Engineer: The target is the bacterial mRNA interferase YafQ: MYTLRMQGKFKRDLKLCAKRGYDMSLMWYAAGMLYETGILPPMYLTHRLKGKFSGYYECHITPDWLLIWYISGNEIVFVSTGTHSDLLDR

The starting binder is a nanobody of 116 residues: EVQLVESGGGLVQPGRSLTLSCAASGFTFVISRMGWYRQAPGKQRELVAAIQPDMTDYADSVKGRFTISRDNAKNSIYLQMNSLRPEDTALYYCAARDALRGRTYWGQGTQVTVSS

Predicted complex (target, then binder):
């Protein structure tokens, strides 16, 4: 298990997702797996980001719903979540 | 093994304050929906307050008087109960919803009695 941290942007993003009527149980299911093992099943399409976001990971909660995090030592840090237009560009 | 351990209940006079604590272990505390429920004699168990990271929810009957909070470092939630009334008398349960396991866990409860 990791020590979990949520950045301020991630917390605001969660509120926006909930307001949009997203099924937040899908987010917490994925977050739970990441918290416990740092690993998601292949259908989440997890990959590492490159360039200025090197060291960050991205997955798809649903096809249009992204989650971004990184791991530092035994800490997992949730950075942002939402649609492609809401989040980091390529 | 999931454990939820409530404490802080007792007998208090109307208008006074009381703080309940719930120490949690054995599940993903920081992302779980945590809450307090209560059951008075002859009544159904009802939600009092819940918290899931940045979102809180309160029963109408306790808004403005009760405040739920969480301390991720201690794996604990708290219920600050101000301006207590006799109708707040109930057995108060800590509850946790673990989305990863699809399960709801309950503590054994702590008694709060508001009486002069």
């Amino acid at each position: 298990m990791y020590t979990l941290r949520m950045q301020g942007k991630f917390k605001r993003d969660l509120k926006l997702c909930a307001k949009r009527g997203y099924d937040m149980s899908l987010m917490w299911y994925a977050a739970g797996m990441l918290y416990e093992t740092g690993i998601l099943p292949p259908m989440y399409l997890t990959h590492r980001l490159k360039g200025k976001f090197s060291g960050y990971y991205e997955c798809h909660i649903t096809p249009d719903w992204l989650l971004i995090w990184y791991i530092s030592g035994n800490e997992i840090v949730f950075v942002s979540t939402g649609t492609h237009s809401d989040l980091l560009d390529r | 093994e999931v454990q939820l351990v409530e404490s802080g209940g007792g007998l208090v006079q109307p208008g006074r304050s009381l703080t309940l604590s719930c120490a949690a272990s054995g599940f993903t505390f920081v992302i779980s929906r945590m809450g307090w429920y209560r059951q008075a004699p002859g009544k159904q168990r009802e939600l009092v307050a819940a918290i899931q990271p940045d979102m809180t929810d309160y029963a109408d009957s306790v808004k403005g008087r009760f405040t739920i909070s969480r301390d991720n470092a201690k794996n604990s939630i708290y219920l600050q109960m101000n301006s207590l009334r006799p109708e707040d008398t109930a057995l108060y349960y800590c509850a946790a919803r673990d989305a990863l396991r699809g399960r709801t866990y309950w503590g054994q409860g702590t008694q709060v009695t508001v009486s002069s």

Which part of the target are we looking at?

Analyst: A surface made of the target's strand residues Leu4 and Met6 and helical residues from Phe10 to Ala18 and from Trp28 to Glu36. The starting nanobody has no reliable placement on YafQ. All structures and binding changes here are computed predictions, not laboratory measurements. Numbering runs sequentially along each chain, without an antibody scheme.

Engineer: Will L100K, in the binder's CDR3 loop, let it engage the target more strongly?

Analyst: No, less strongly, by the prediction. Neither version has a dependable pose, so contacts cannot explain the cost of trading hydrophobic leucine for charged lysine. The starting design remains the running best.

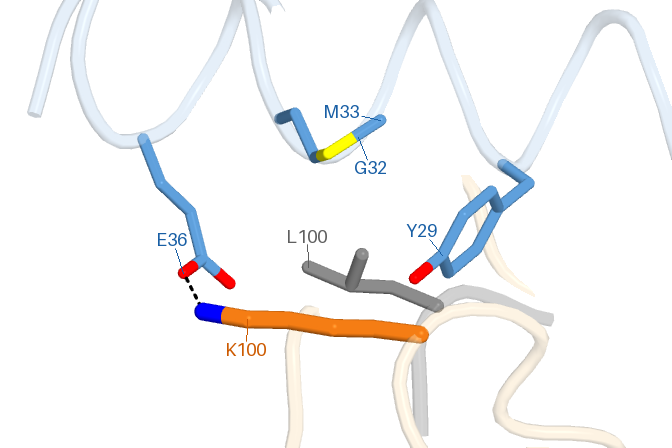
Binder mutation L100K, with the old side chain in gray, the new one in orange, and target residues Tyr29, Gly32, Met33 and Glu36 in blue. Dashes in these pictures mark polar contacts in a single prediction; a bond that most other predictions lack is treated as absent in the text.

Engineer: Does the T56I mutant, altered in CDR2, outperform the running best at binding?

Analyst: Yes, it is predicted to outperform it by a wide margin. The nanobody now takes a defined pose, yet its Ile56 makes no consistent contact with the target. Replacing threonine's hydroxyl with hydrocarbon may act indirectly, perhaps through the shape of the loop. T56I is carried forward.

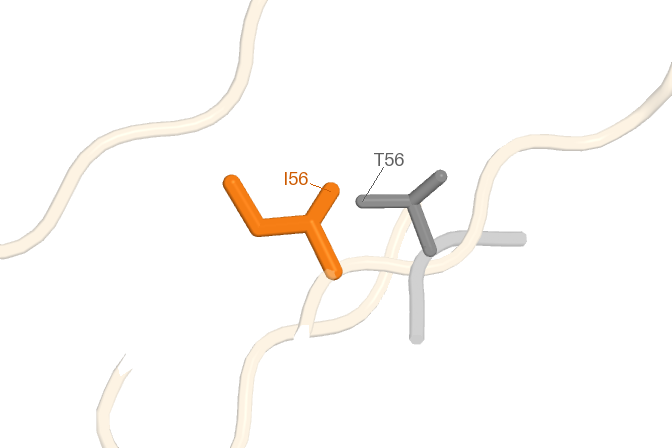
Binder mutation T56I, with no target residue near enough to be drawn.

Engineer: How does M55F, next door in CDR2, look for binding?

Analyst: Poor; predicted binding deteriorates sharply. The binder's Met55 lies against the target's Met6, Lys11 and Lys15, whereas Phe55 meets Leu14, Lys15 and Ala18. Elsewhere, binder Ile31 loses target Ala31, and binder Pro53 loses target Leu4. The rigid ring may shift the nanobody where flexible methionine can adapt. Met55 stays.

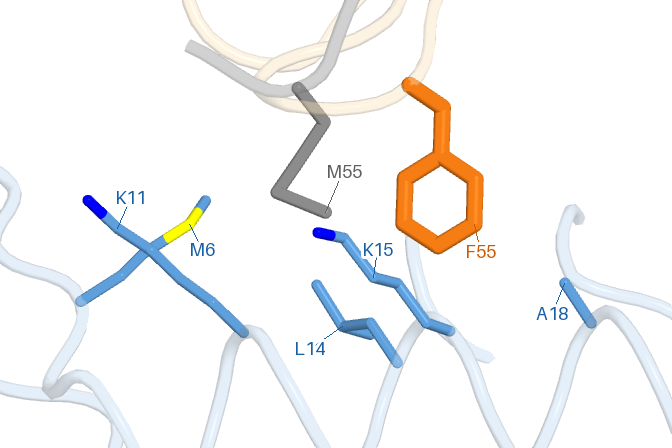
Binder mutation M55F with target residues Met6, Lys11, Leu14, Lys15 and Ala18.

Engineer: Is P53F, also in CDR2, harmful or helpful?

Analyst: Very harmful, the prediction suggests. Like proline, the binder's Phe53 touches the target's Leu4, Met6 and Trp28. In CDR1, however, binder Val30 and Ile31 both lose target Leu4, and Ile31 also loses Trp28. The larger ring probably crowds the neighboring loop off a shared hydrophobic patch. The mutation is dropped.

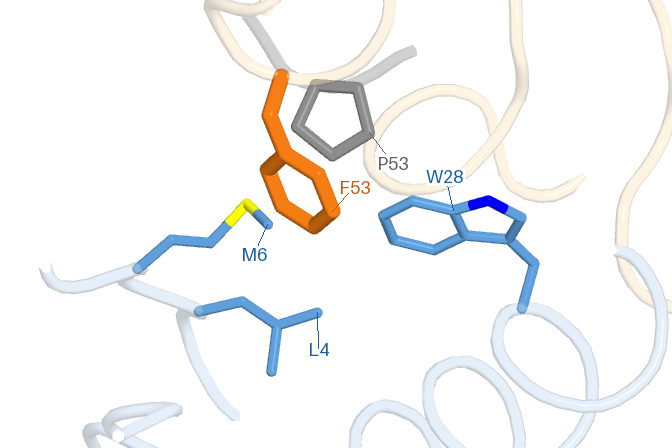
Binder mutation P53F with target residues Leu4, Met6 and Trp28.

Engineer: Will A99W, in CDR3, let the binder engage the target more strongly?

Analyst: No, it is expected to bind much less strongly. The binder's Ala99 rests on target Trp28, and Trp99 keeps that contact while adding Ser25. But binder Gln52 loses its hydrogen bond to Trp28, and binder Ile31 parts from target Leu4 and Ala31. So much bulk seems to disturb the surrounding fit. Ala99 stays.

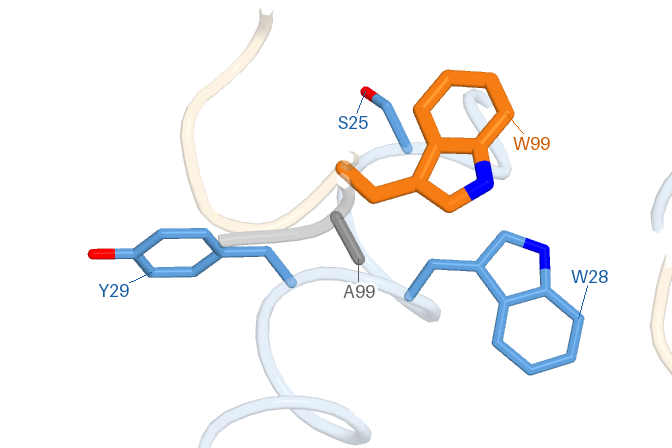
Binder mutation A99W with target residues Ser25, Trp28 and Tyr29.

Engineer: Does a mutant combining I31V in CDR1 with P53G and D54F in CDR2 outperform the running best?

Analyst: Yes, it outperforms it in predicted binding. The binder's Asp54 forms a salt bridge with target Lys11, while Phe54 nestles against Met6, Lys11, Leu14 and Lys15. Lysines have long hydrocarbon stems, so this charged region can also suit an aromatic ring. Binder Val31 keeps isoleucine's contacts with target Trp28, Ala31 and Gly32 but gives up Leu4. Binder Gly53 only grazes Trp28, without proline's reach to Leu4 and Met6.

The binder also loses Val30's contact with target Leu4, Met55's with target Lys11, and Gln52's hydrogen bond to target Trp28. The new ring may outweigh these losses, though no single mutation can take the credit. All three join T56I in the running best.

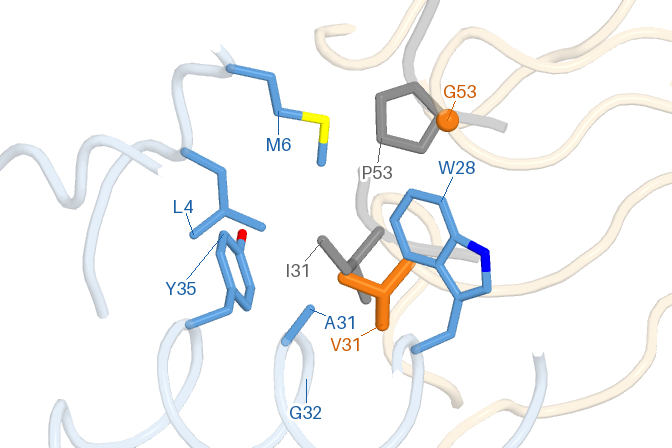
Binder mutations I31V and P53G with target residues Leu4, Met6, Trp28, Ala31, Gly32 and Tyr35.

Engineer: How does F54R look for binding?

Analyst: Poor; computed binding falls steeply. The binder's Phe54 sits among the target's Met6, Lys11, Leu14 and Lys15, but with Arg54 the nanobody cannot be placed reliably. Removing the ring and bringing a positive charge toward two lysines is a plausible cause. Phe54 stays.

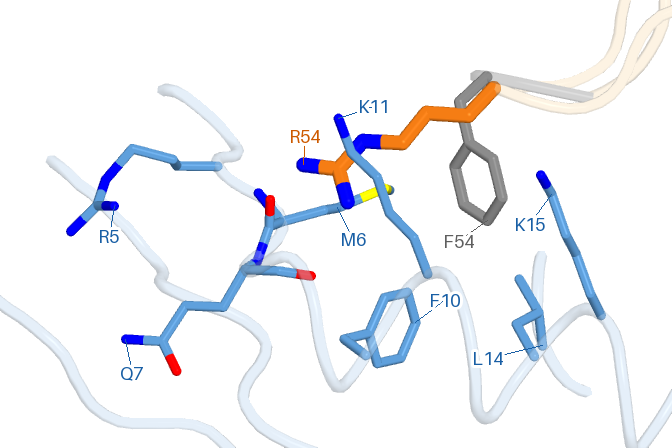
Binder mutation F54R laid onto the earlier design's pose, with target residues including Met6, Phe10, Lys11, Leu14 and Lys15.

Engineer: Are T28Q and V31W in CDR1, together with G53S in CDR2, harmful or helpful?

Analyst: Severely harmful, going by the prediction. In the running best, binder Thr28 touches target Tyr35 and hydrogen-bonds to Glu36, binder Val31 lies on target Trp28, Ala31 and Gly32, and binder Gly53 skims Trp28. The mutant has no trustworthy pose. Tryptophan may be too large for valine's place, but the three effects cannot be separated. None is kept.

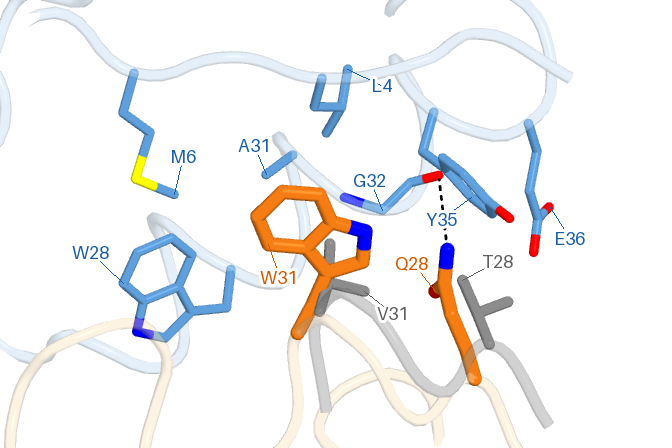
Binder mutations V31W and T28Q with target residues including Trp28, Ala31, Gly32, Tyr35 and Glu36.

Engineer: Will R97G, in CDR3, let the binder engage the target more strongly?

Analyst: No, far less strongly, as modelled. The binder's Arg97 only brushes target Ser25, yet with Gly97 the pose becomes uncertain. That faint contact hardly explains the loss. Arginine may support the loop's shape, or glycine may make it too flexible. Arg97 stays.

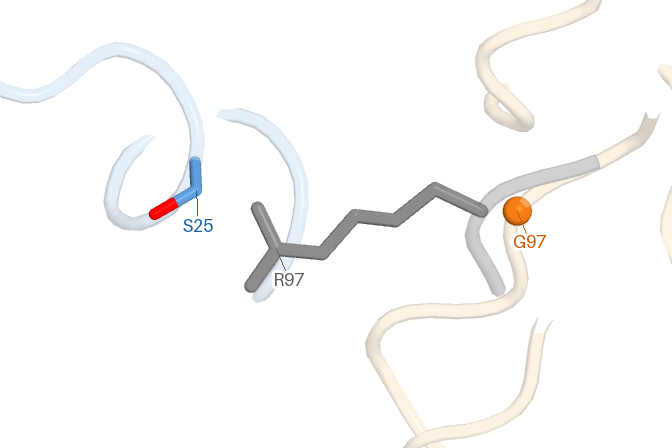
Binder mutation R97G with target residue Ser25.

Engineer: Does the A99R mutant outperform the running best at binding?

Analyst: No, it is predicted to underperform badly. The binder's Ala99 sets a small methyl group against target Trp28, while Arg99 leaves no convincing pose. As with tryptophan at this position, size may be the trouble, here with a charge to accommodate too. The running best is unchanged.

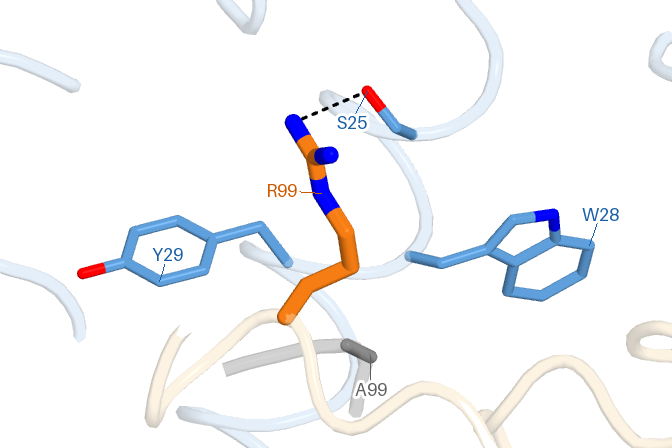
Binder mutation A99R with target residues Ser25, Trp28 and Tyr29.

Engineer: How does the combination of V31L, F54D and L100I, one in each CDR, look for binding?

Analyst: Poor; modelled binding deteriorates greatly. Compared with valine, binder Leu31 gains target Leu4 and Tyr35 but loses Gly32. Binder Ile100 touches target Tyr29, Gly32, Met33 and Glu36, just as leucine does. Binder Asp54 restores the salt bridge to target Lys11 while abandoning Met6, Leu14 and Lys15, and binder Gln52 regains its hydrogen bond to target Trp28. These polar bonds may not repay the lost ring, although either of the other mutations could contribute. All three are dropped.

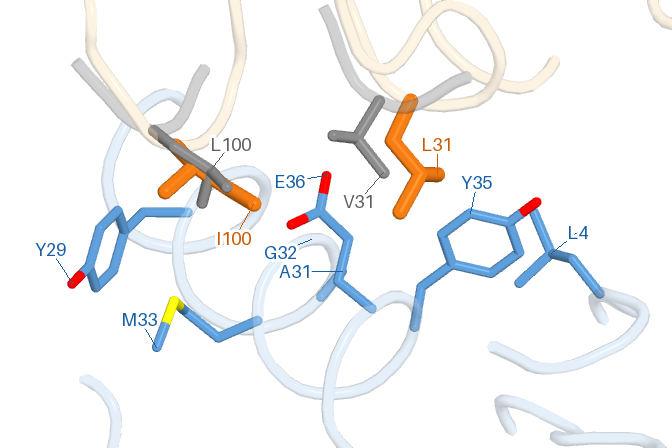
Binder mutations V31L and L100I with target residues Leu4, Tyr29, Ala31, Gly32, Met33, Tyr35 and Glu36.

Engineer: Is L100M harmful or helpful?

Analyst: Helpful, according to the prediction. The binder's Met100 keeps leucine's contacts with the target's Tyr29, Gly32 and Met33 and no longer touches Glu36. An unbranched, flexible hydrophobic chain may follow this helix face more comfortably. Lysine is also unbranched, so its earlier result might reflect its charge. L100M joins the running best.

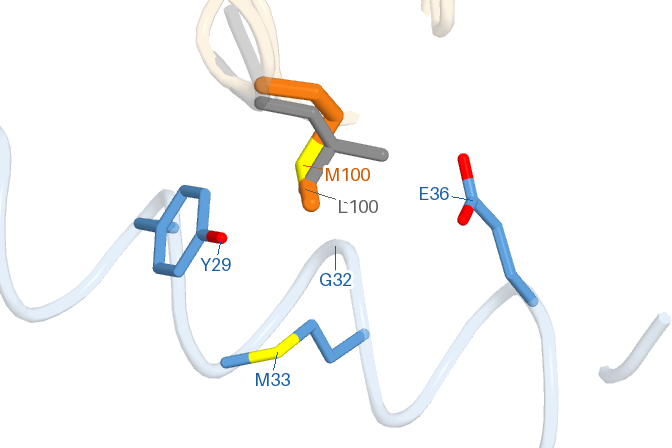
Binder mutation L100M with target residues Tyr29, Gly32, Met33 and Glu36.

Engineer: Will A99V let the binder engage the target more strongly?

Analyst: No, about as strongly, by the prediction. Binder Val99 adds target Ser25 and Tyr29 to alanine's contact with Trp28. There seems to be room for a modest increase in size, but touching more residues brings no evident gain. The running best keeps Ala99.

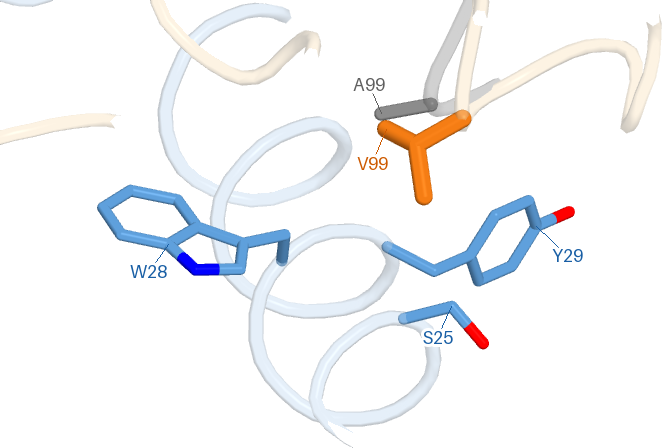
Binder mutation A99V with target residues Ser25, Trp28 and Tyr29.

Engineer: Does the V31M mutant outperform the running best at binding?

Analyst: No, its computed binding is far weaker. The binder's Val31 fits against the target's Trp28, Ala31 and Gly32, whereas Met31 leaves the nanobody without a settled placement. Alanine and glycine let a partner come close to the helix backbone, which probably leaves little room for a long side chain. Val31 stays.

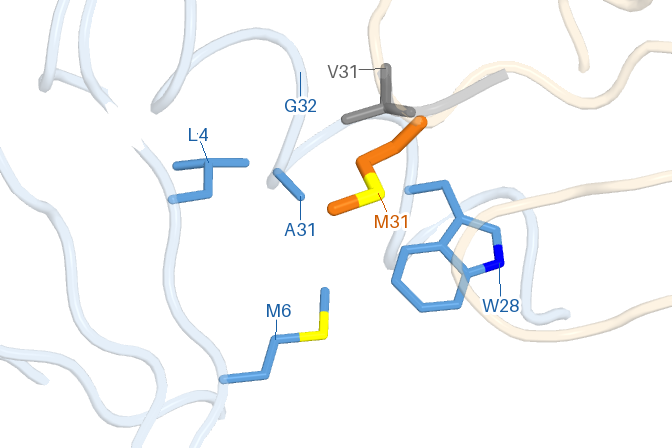
Binder mutation V31M with target residues Leu4, Met6, Trp28, Ala31 and Gly32.

Engineer: How does V30M, beside it in CDR1, look for binding?

Analyst: Poor; expected binding drops a long way. The binder's Val30 leans on target Tyr35, and Met30 keeps that contact while reaching Leu4. The contacts do not explain the decline, though compact, branched valine may hold the loop in better shape. Val30 stays.

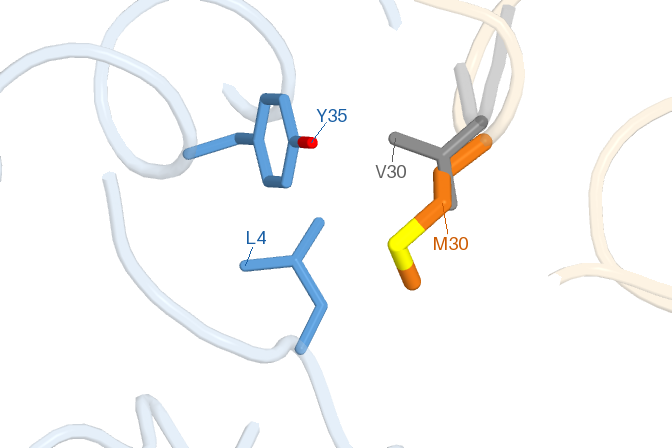
Binder mutation V30M with target residues Leu4 and Tyr35.

Engineer: Is combining M55F, A99P and M100L harmful or helpful?

Analyst: Harmful, apparently, for predicted binding. Binder Met55 touches only target Lys15, while Phe55 spreads over Leu14, Lys15, Ala18, Met24 and Trp28. Binder Pro99 keeps alanine's contact with Trp28. Binder Leu100 retains target Tyr29 and Gly32 but exchanges Met33 for Glu36. Phe55 and Leu100 each fare worse than methionine in the earlier single comparisons, so both are suspects, while proline's share is unknown. None is carried forward.

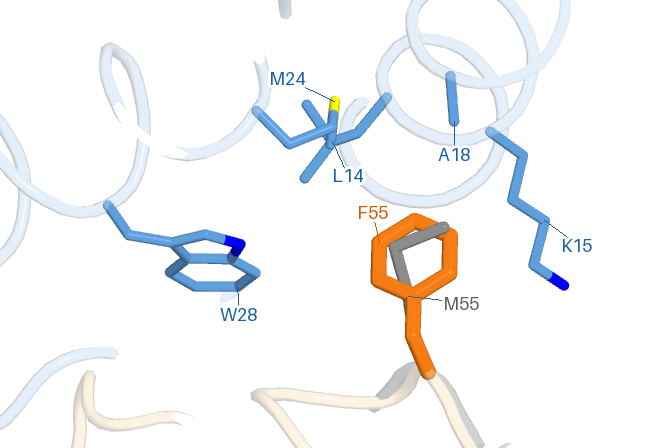
Binder mutation M55F with target residues Leu14, Lys15, Ala18, Met24 and Trp28.

Engineer: Which design is best overall?

Analyst: The one carrying I31V, P53G, D54F, T56I and L100M. It is predicted to bind far better than the start, with a confidently modelled interface. Its sequence is: EVQLVESGGGLVQPGRSLTLSCAASGFTFVVSRMGWYRQAPGKQRELVAAIQGFMIDYADSVKGRFTISRDNAKNSIYLQMNSLRPEDTALYYCAARDAMRGRTYWGQGTQVTVSS

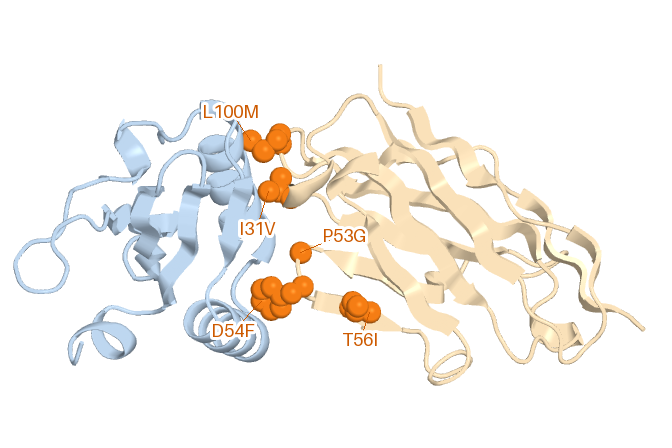
The whole final complex, with the target in pale blue, the binder in pale orange, and side chains that differ from the start as orange spheres.

Engineer: What does this target want from a binder?

Analyst: The predictions favor a mostly hydrophobic interface with closely matched side-chain sizes. The target's Trp28 is central, met by the binder's Val31, Gln52 and Ala99. Position 31 suits a compact branched residue, and position 99 a small one, alanine or valine. On one side, the binder's aromatic Phe54 covers target Met6, Lys11, Leu14 and Lys15, with flexible binder Met55 also against Lys15. On the other, binder Met100 lays an uncharged, pliable chain along target Tyr29, Gly32 and Met33. Binder Thr28 and Val30 meet target Tyr35, with the threonine hydrogen-bonding to target Glu36. The binder's Ile56 and Arg97 are favored despite little or no direct contact.

The predictions argue against long or bulky replacements at binder positions 30, 31 and 99, phenylalanine at 53 or 55, positive charge at 54 or 100, and glycine at 97. They appear to reward the fit of all three loops together more than an extra contact or salt bridge from any one residue.